Side-chain changes in a minibinder for a ribosomal subunit interface protein

The starting design was a 76-residue minibinder modelled with its third and fourth helices against a helical face of the ribosomal subunit interface protein from Candidatus Yanofskybacteria. The target sequence may represent a single domain. All structures were predicted, and every outcome rests on a computed assessment of the interface rather than on measurement.

Target sequence: MRIDIFAKNLELTDPIKVFIENKIGGLEKLFKPNDNVSARVEISRTTKRHKSGEVFYAEANFNAGGQLLRANAEDLDVRNAITNVKDALKIEIKKFKERKKDLKRKPKK

Starting binder sequence: DEEEEEEKLLKAVVKVLGEDEVAKLLKEAPGGDKKVFYDRLFDALEKLPSTEATREALKLVVKAMDEEEEEEEEEQ

The two are predicted to dock like this:
Amino acid sequence: MRIDIFAKNLELTDPIKVFIENKIGGLEKLFKPNDNVSARVEISRTTKRHKSGEVFYAEANFNAGGQLLRANAEDLDVRNAITNVKDALKIEIKKFKERKKDLKRKPKK
Amino acid sequence: DEEEEEEKLLKAVVKVLGEDEVAKLLKEAPGGDKKVFYDRLFDALEKLPSTEATREALKLVVKAMDEEEEEEEEEQ
């Protein structure tokens, strides 16, 4: 699947790219091979201060066949923020699948 | 094959970090916690120059992290 990655106020290193591609790209397995899925991921260093250091922000916009699913998270560790976004997207994907299934089932009169 | 994948991961990180550094990182993981161990491996690999060997090791480490996370979810 296609994943576009953007970084603001931090350097997008190869290790972080690998991490994002695996975490977010792993969501493709929840879809059929011929489903059109893609994602746009943004990571950034926030201006917020925290006693333990910097706060990182991660956001993903996951396109599931024309339906846009969005999640975001903040964490003191950018990898944790990305993982939380992946987990939130997984929940949104499950909800999306349940809504699609309900629309196909019509109540009998 | 879970054991084969773990051996592949260990060979890749040892090739890049060396046996002594990998053993040190394993000892630093309390109780042999794989999540902590993999996190330490990622940190160590992140400090190295970006080579094909380092990128391959990173891919294997992140894959192992994902597989461990999936197993926890499916236990419910």
């Amino acid at each position: 699947m296609r994943i576009d990655i953007f970084a603001k106020n931090l350097e997008l290193t190869d290790p972080i790219k690998v991490f994002i591609e695996n975490k977010i790209g792993g969501l493709e397995k929840l879809f059929k091979p011929n489903d059109n899925v893609s994602a746009r991921v943004e990571i950034s260093r926030t201006t917020k201060r925290h006693k333990s250091g910097e706060v990182f922000y991660a956001e993903a916009n996951f396109n599931a066949g024309g339906q846009l699913l969005r999640a975001n998270a903040e964490d003191l560790d950018v990898r944790n923020a990305i993982t939380n976004v992946k987990d939130a997207l997984k929940i949104e994907i499950k909800k999306f699948k349940e809504r699609k299934k309900d629309l196909k089932r019509k109540p009998k009169k | 094959d879970e054991e084969e994948e773990e051996e592949k991961l260990l060979k890749a990180v040892v090739k890049v970090l060396g046996e002594d550094e990998v053993a040190k990182l394993l000892k630093e993981a309390p109780g042999g916690d794989k999540k902590v161990f993999y996190d330490r491996l990622f940190d160590a690999l992140e400090k190295l120059p970006s080579t094909e060997a380092t990128r391959e090791a990173l891919k294997l480490v992140v894959k192992a992290m994902d597989e461990e996370e999936e197993e926890e979810e499916e236990e419910q």

The binder's Phe42, Glu46, Leu58, Lys59 and Val62 rested against a target patch formed by Pro15, Val18, Phe19 and Asn22, while its Ser50 hydrogen-bonded to target Asp14. Binder Asp39 and Asp43 paired with target Arg79. Along helix 4, binder Asp66, Glu69, Glu70 and Glu73 formed salt bridges with target Lys23, Lys29, Lys86 and Lys90. Each design was built from and compared with the current lead, initially this starting sequence.

1. Changing Asp39 to Trp in helix 3 was predicted to be neutral. The aspartate had paired with target Arg79 but lay near the like-charged target Asp77. Tryptophan instead packed against target Phe19 and Arg79, so added packing and relief of repulsion may have offset the lost salt bridge. The change was not kept.

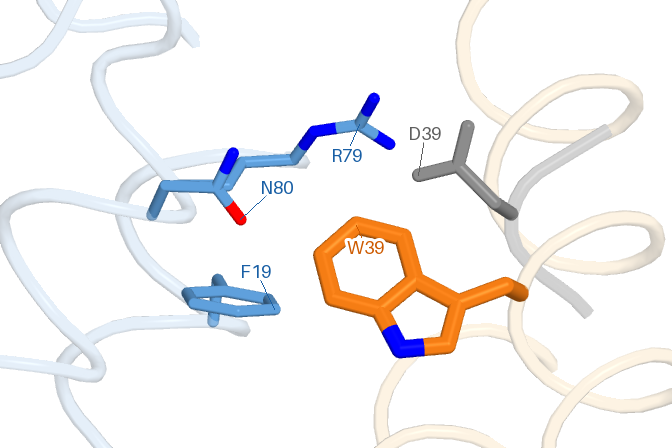
Asp39 to Trp beside target Phe19, Arg79 and Asn80, with the old side chain gray, the new one orange and target residues blue. In every panel, a dashed line is a polar contact in that particular model; the text follows the consensus of the predictions, so the two can differ.

2. Leu58 to Phe, in helix 4, was predicted to be harmful. Leucine had rested on target Pro15, and with phenylalanine the binder could not be placed reliably. The larger, rigid ring may have fitted poorly there. Leu58 stayed.

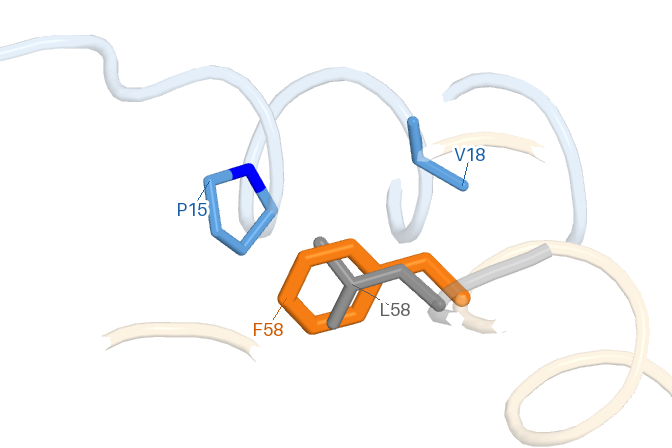
Leu58 to Phe beside target Pro15 and Val18.

3. Replacing Val62 with Thr in helix 4 was predicted to be damaging. Valine had packed against target Phe19 and Asn22, whereas the new complex had no dependable arrangement. Threonine has nearly the same shape, which suggested that a hydroxyl was a poor substitute for a methyl beside the aromatic ring.

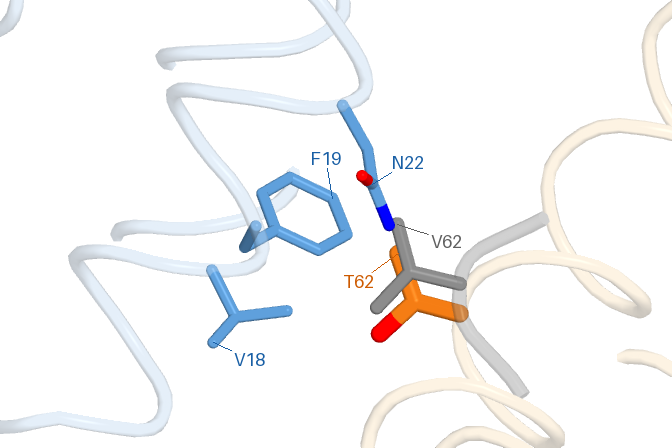
Val62 to Thr beside target Val18, Phe19 and Asn22.

4. For Glu46 to Trp in helix 3, the predicted effect was deleterious. Glutamate had lain against target Pro15 without forming a salt bridge. The variant's position on the target was uncertain, possibly because the bulky indole lacked room. The current lead was retained.

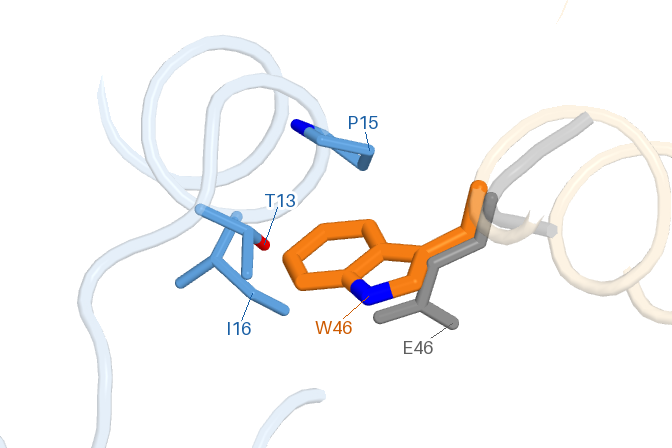
Glu46 to Trp, overlaid on the earlier pose, with target Thr13, Pro15 and Ile16.

5. Combining Leu58 to Phe, Asp66 to Ala and Glu73 to Trp in helix 4 was predicted to be harmful. The design altered the packing on target Pro15, removed the acids that paired with target Lys23 and Lys90, and yielded no reliable complex. Phe58 had already been unfavorable alone, so the other two changes could not be judged. None was kept.

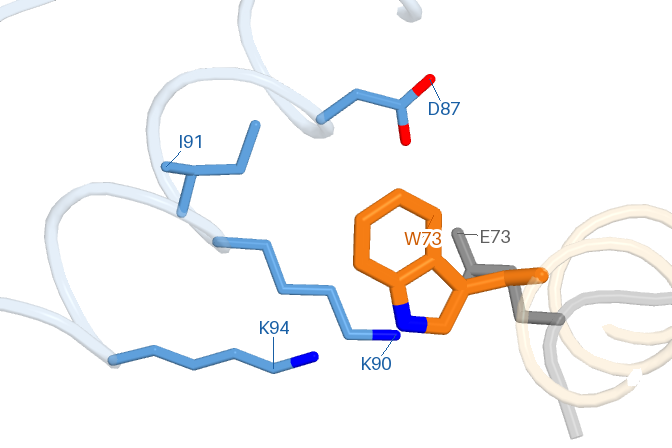
Glu73 to Trp, overlaid on the earlier pose, with target Asp87, Lys90, Ile91 and Lys94.

6. Val62 to Ala was predicted to be deleterious. The binder's placement again became uncertain. Alanine is nonpolar but lacks two of valine's carbons, and probably left too little surface to cover target Phe19 and Asn22. Valine remained.

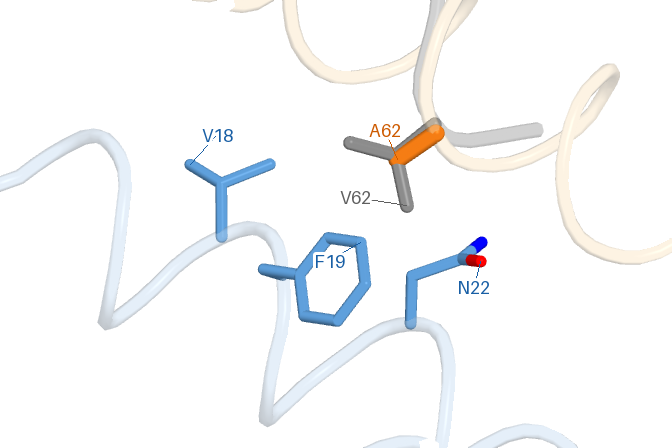
Val62 to Ala beside target Val18, Phe19 and Asn22.

7. Together, Asp43 to Arg, Glu46 to Val and Val62 to Lys were predicted to be damaging. No clear binding arrangement emerged. Arg43 replaced a salt-bridge partner of target Arg79 with a like charge, Val46 altered the contact with target Pro15, and Lys62 put a charge where valine had covered target Phe19. Any of these might have contributed, and all were discarded.

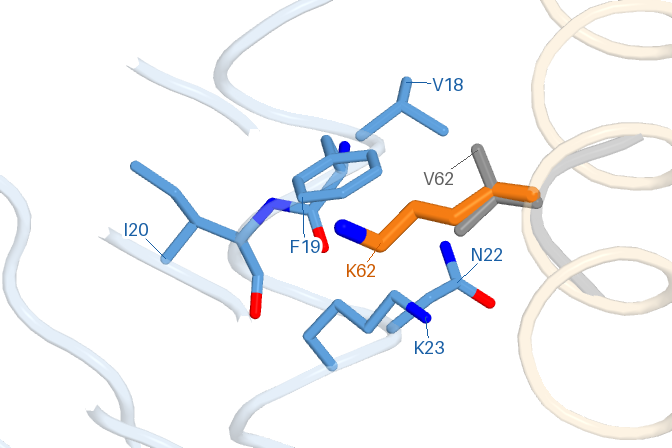
Val62 to Lys, overlaid on the earlier pose, with target Val18, Phe19, Asn22 and Lys23.

8. Asp66 to Asn was predicted to be strongly beneficial. In helix 4, aspartate had packed against target Lys23 and formed a salt bridge with it. Asparagine hydrogen-bonded to that lysine and also to the backbone of target Asn22. An amide can donate a hydrogen bond as well as accept one, which a carboxylate cannot, and the added backbone bond plausibly fixed the helix more precisely. This design became the current lead.

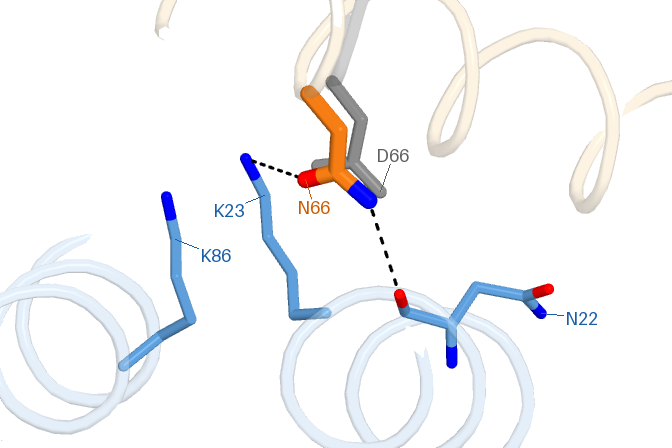
Asp66 to Asn beside target Asn22, Lys23 and Lys86.

9. Changing Val62 to Ile was predicted to be very harmful. In the current lead, valine touched target Phe19, Asn22 and Lys23; with one extra carbon, the binder had no reliable placement. Taken with the threonine and alanine designs, this suggested a site selective for both size and nonpolar character. Isoleucine was not adopted.

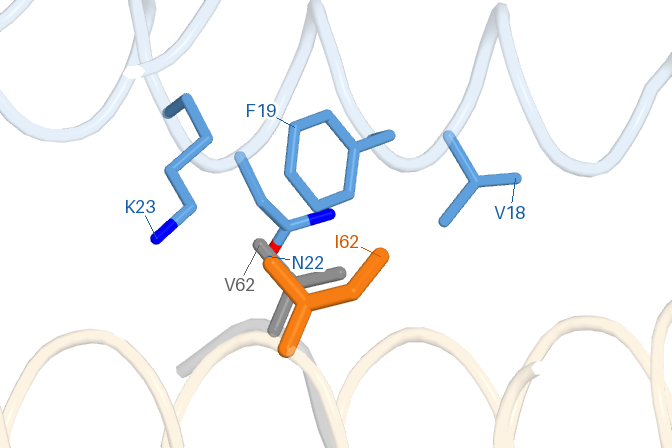
Val62 to Ile beside target Val18, Phe19, Asn22 and Lys23.

10. The pair Glu46 to Met and Met65 to Phe was predicted to be severely damaging. Glu46 had packed on target Pro15, while Met65 in helix 4 had only grazed target Phe19, Lys23 and Arg79. The new complex was too uncertain to show what either replacement did, and both were dropped.

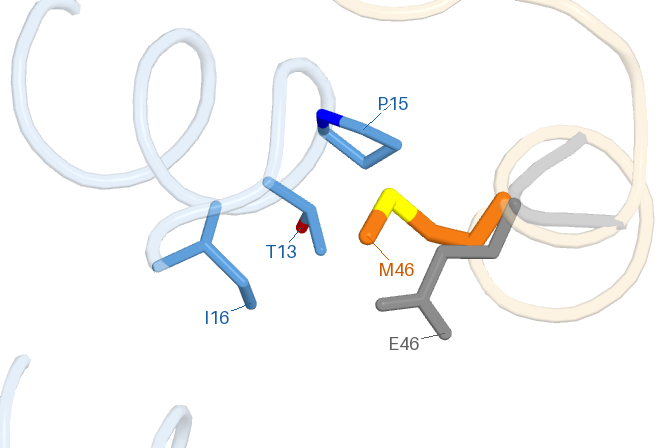
Glu46 to Met, overlaid on the earlier pose, with target Thr13, Pro15 and Ile16.

11. A design carrying Asp43 to Ser, Leu48 to Arg and Glu75 to Ala was predicted to be advantageous. Ser43 in helix 3 replaced the salt bridge to target Arg79 with a hydrogen bond. Position 48, in a loop, and position 75, in helix 4, made no persistent target contact before or after. The contacts did not explain the gain, and no single change could be credited. All three entered the current lead.

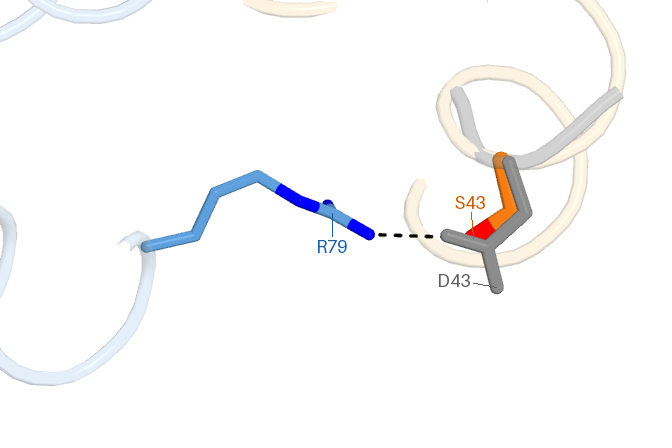
Asp43 to Ser beside target Arg79.

12. Leu58 to Val was predicted to be highly deleterious. Like leucine, valine packed on target Pro15 and Val18, but the surrounding contacts shifted. Binder Arg55 and Lys59 gained packing on target Asp14 and Val18, respectively. Binder Val62 lost target Lys23, and Asn66 lost its bond to the target Asn22 backbone. The shorter side chain may have tilted helix 4 away from these partners. Leucine was kept.

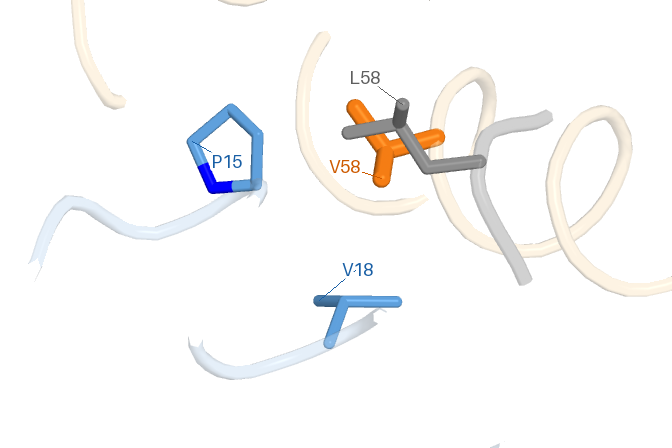
Leu58 to Val beside target Pro15 and Val18.

13. Asp1 to Ser with Glu70 to Asp was predicted to be helpful. The binder's first residue had no lasting target contact in either form. In helix 4, Glu70 had paired with target Lys29, whereas Asp70 paired with both Lys29 and Lys90. Binder Glu73 also no longer sat close to target Asp87. Better charge matching was a plausible cause, although neither change was tested alone. Both were carried forward in the current lead.

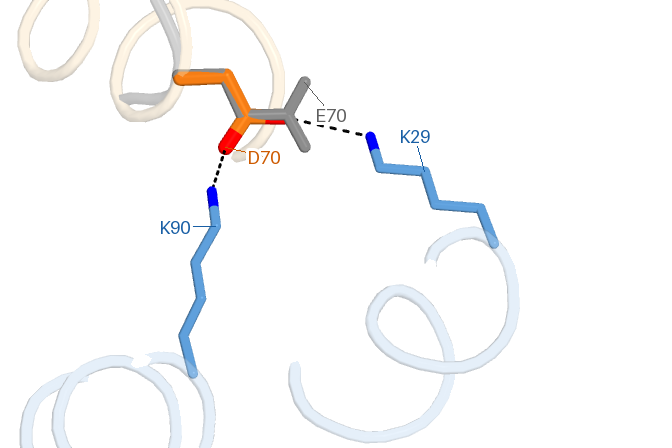
Glu70 to Asp beside target Lys29 and Lys90.

14. Glu46 to Ala and Val61 to Thr were together predicted to be tolerated, with no clear gain or loss. Alanine still packed on target Pro15, suggesting that this contact needed neither glutamate's charge nor its length. Position 61 in helix 4 had no consistent target contact with either residue. The current lead was unchanged.

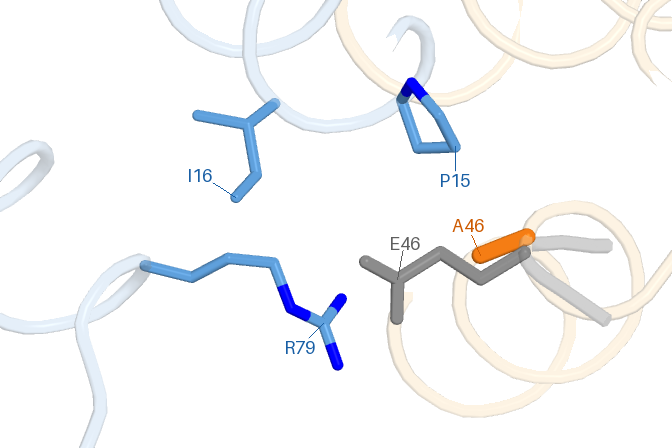
Glu46 to Ala beside target Pro15, Ile16 and Arg79.

15. Exchanging Met65 for Glu was predicted to be harmless but no improvement. Methionine had packed on target Phe19, while glutamate formed a salt bridge with target Lys23. The position seemed able to serve either the nonpolar patch or its basic edge about equally well. Met65 was retained.

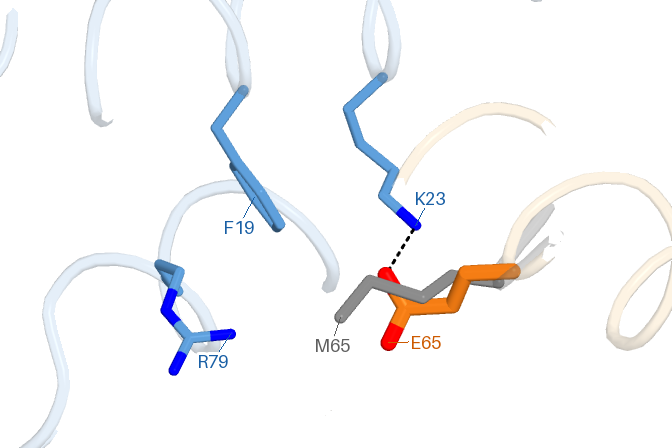
Met65 to Glu beside target Phe19, Lys23 and Arg79.

16. The combination of Asp39 to Gly, Glu46 to Gln and Val62 to Glu was predicted to be highly damaging. It removed a salt bridge to target Arg79, altered a residue on target Pro15 and introduced a charge beside target Phe19, leaving no trustworthy arrangement. Earlier designs made the loss of Val62 a likely contributor, although glycine could also have weakened helix 3. The changes were not kept.

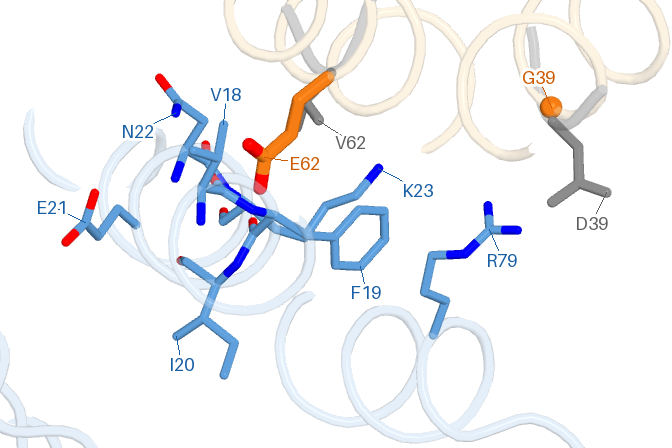
Val62 to Glu and Asp39 to Gly, overlaid on the earlier pose, with target Phe19, Asn22, Lys23 and Arg79.

Design 13 was the best overall, with a confidently modelled interface predicted to be far better than that of the start. It carried Ser1, Ser43, Arg48, Asn66, Asp70 and Ala75.

Final binder sequence: SEEEEEEKLLKAVVKVLGEDEVAKLLKEAPGGDKKVFYDRLFSALEKRPSTEATREALKLVVKAMNEEEDEEEEAQ

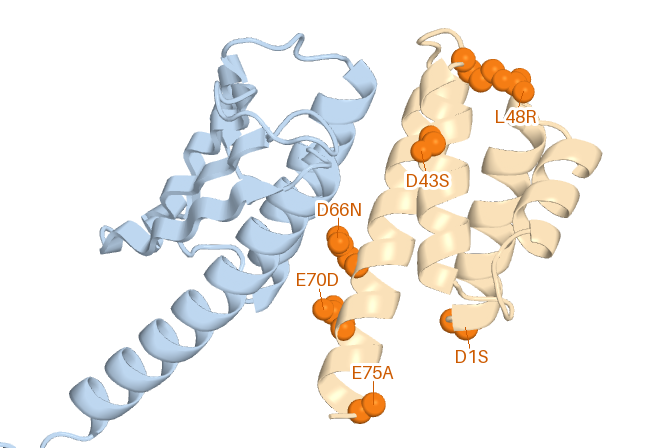
The final complex, with the target pale blue, the binder pale orange and side chains that differ from the start shown as orange spheres.

For this target, the predictions favored a closely fitted nonpolar center over its Pro15, Val18 and Phe19, supplied by binder Phe42, Leu58 and Val62. Phe42 was never varied, but both larger and smaller residues were unfavorable at 58, and every replacement tried at 62 lost ground. Binder position 66 favored a neutral amide able to bond with target Lys23 and the Asn22 backbone, the only improvement traced to a single change.

Around that center, the favored design placed acids at binder positions 69, 70 and 73 against the target's lysines, and Asp39 and Ser43 against its Arg79. Binder positions 39 and 65 accepted either packing or a salt bridge, and position 46 accepted alanine. The predictions argued against tryptophan at 46, against resizing 58 or 62, and against polar side chains at 62.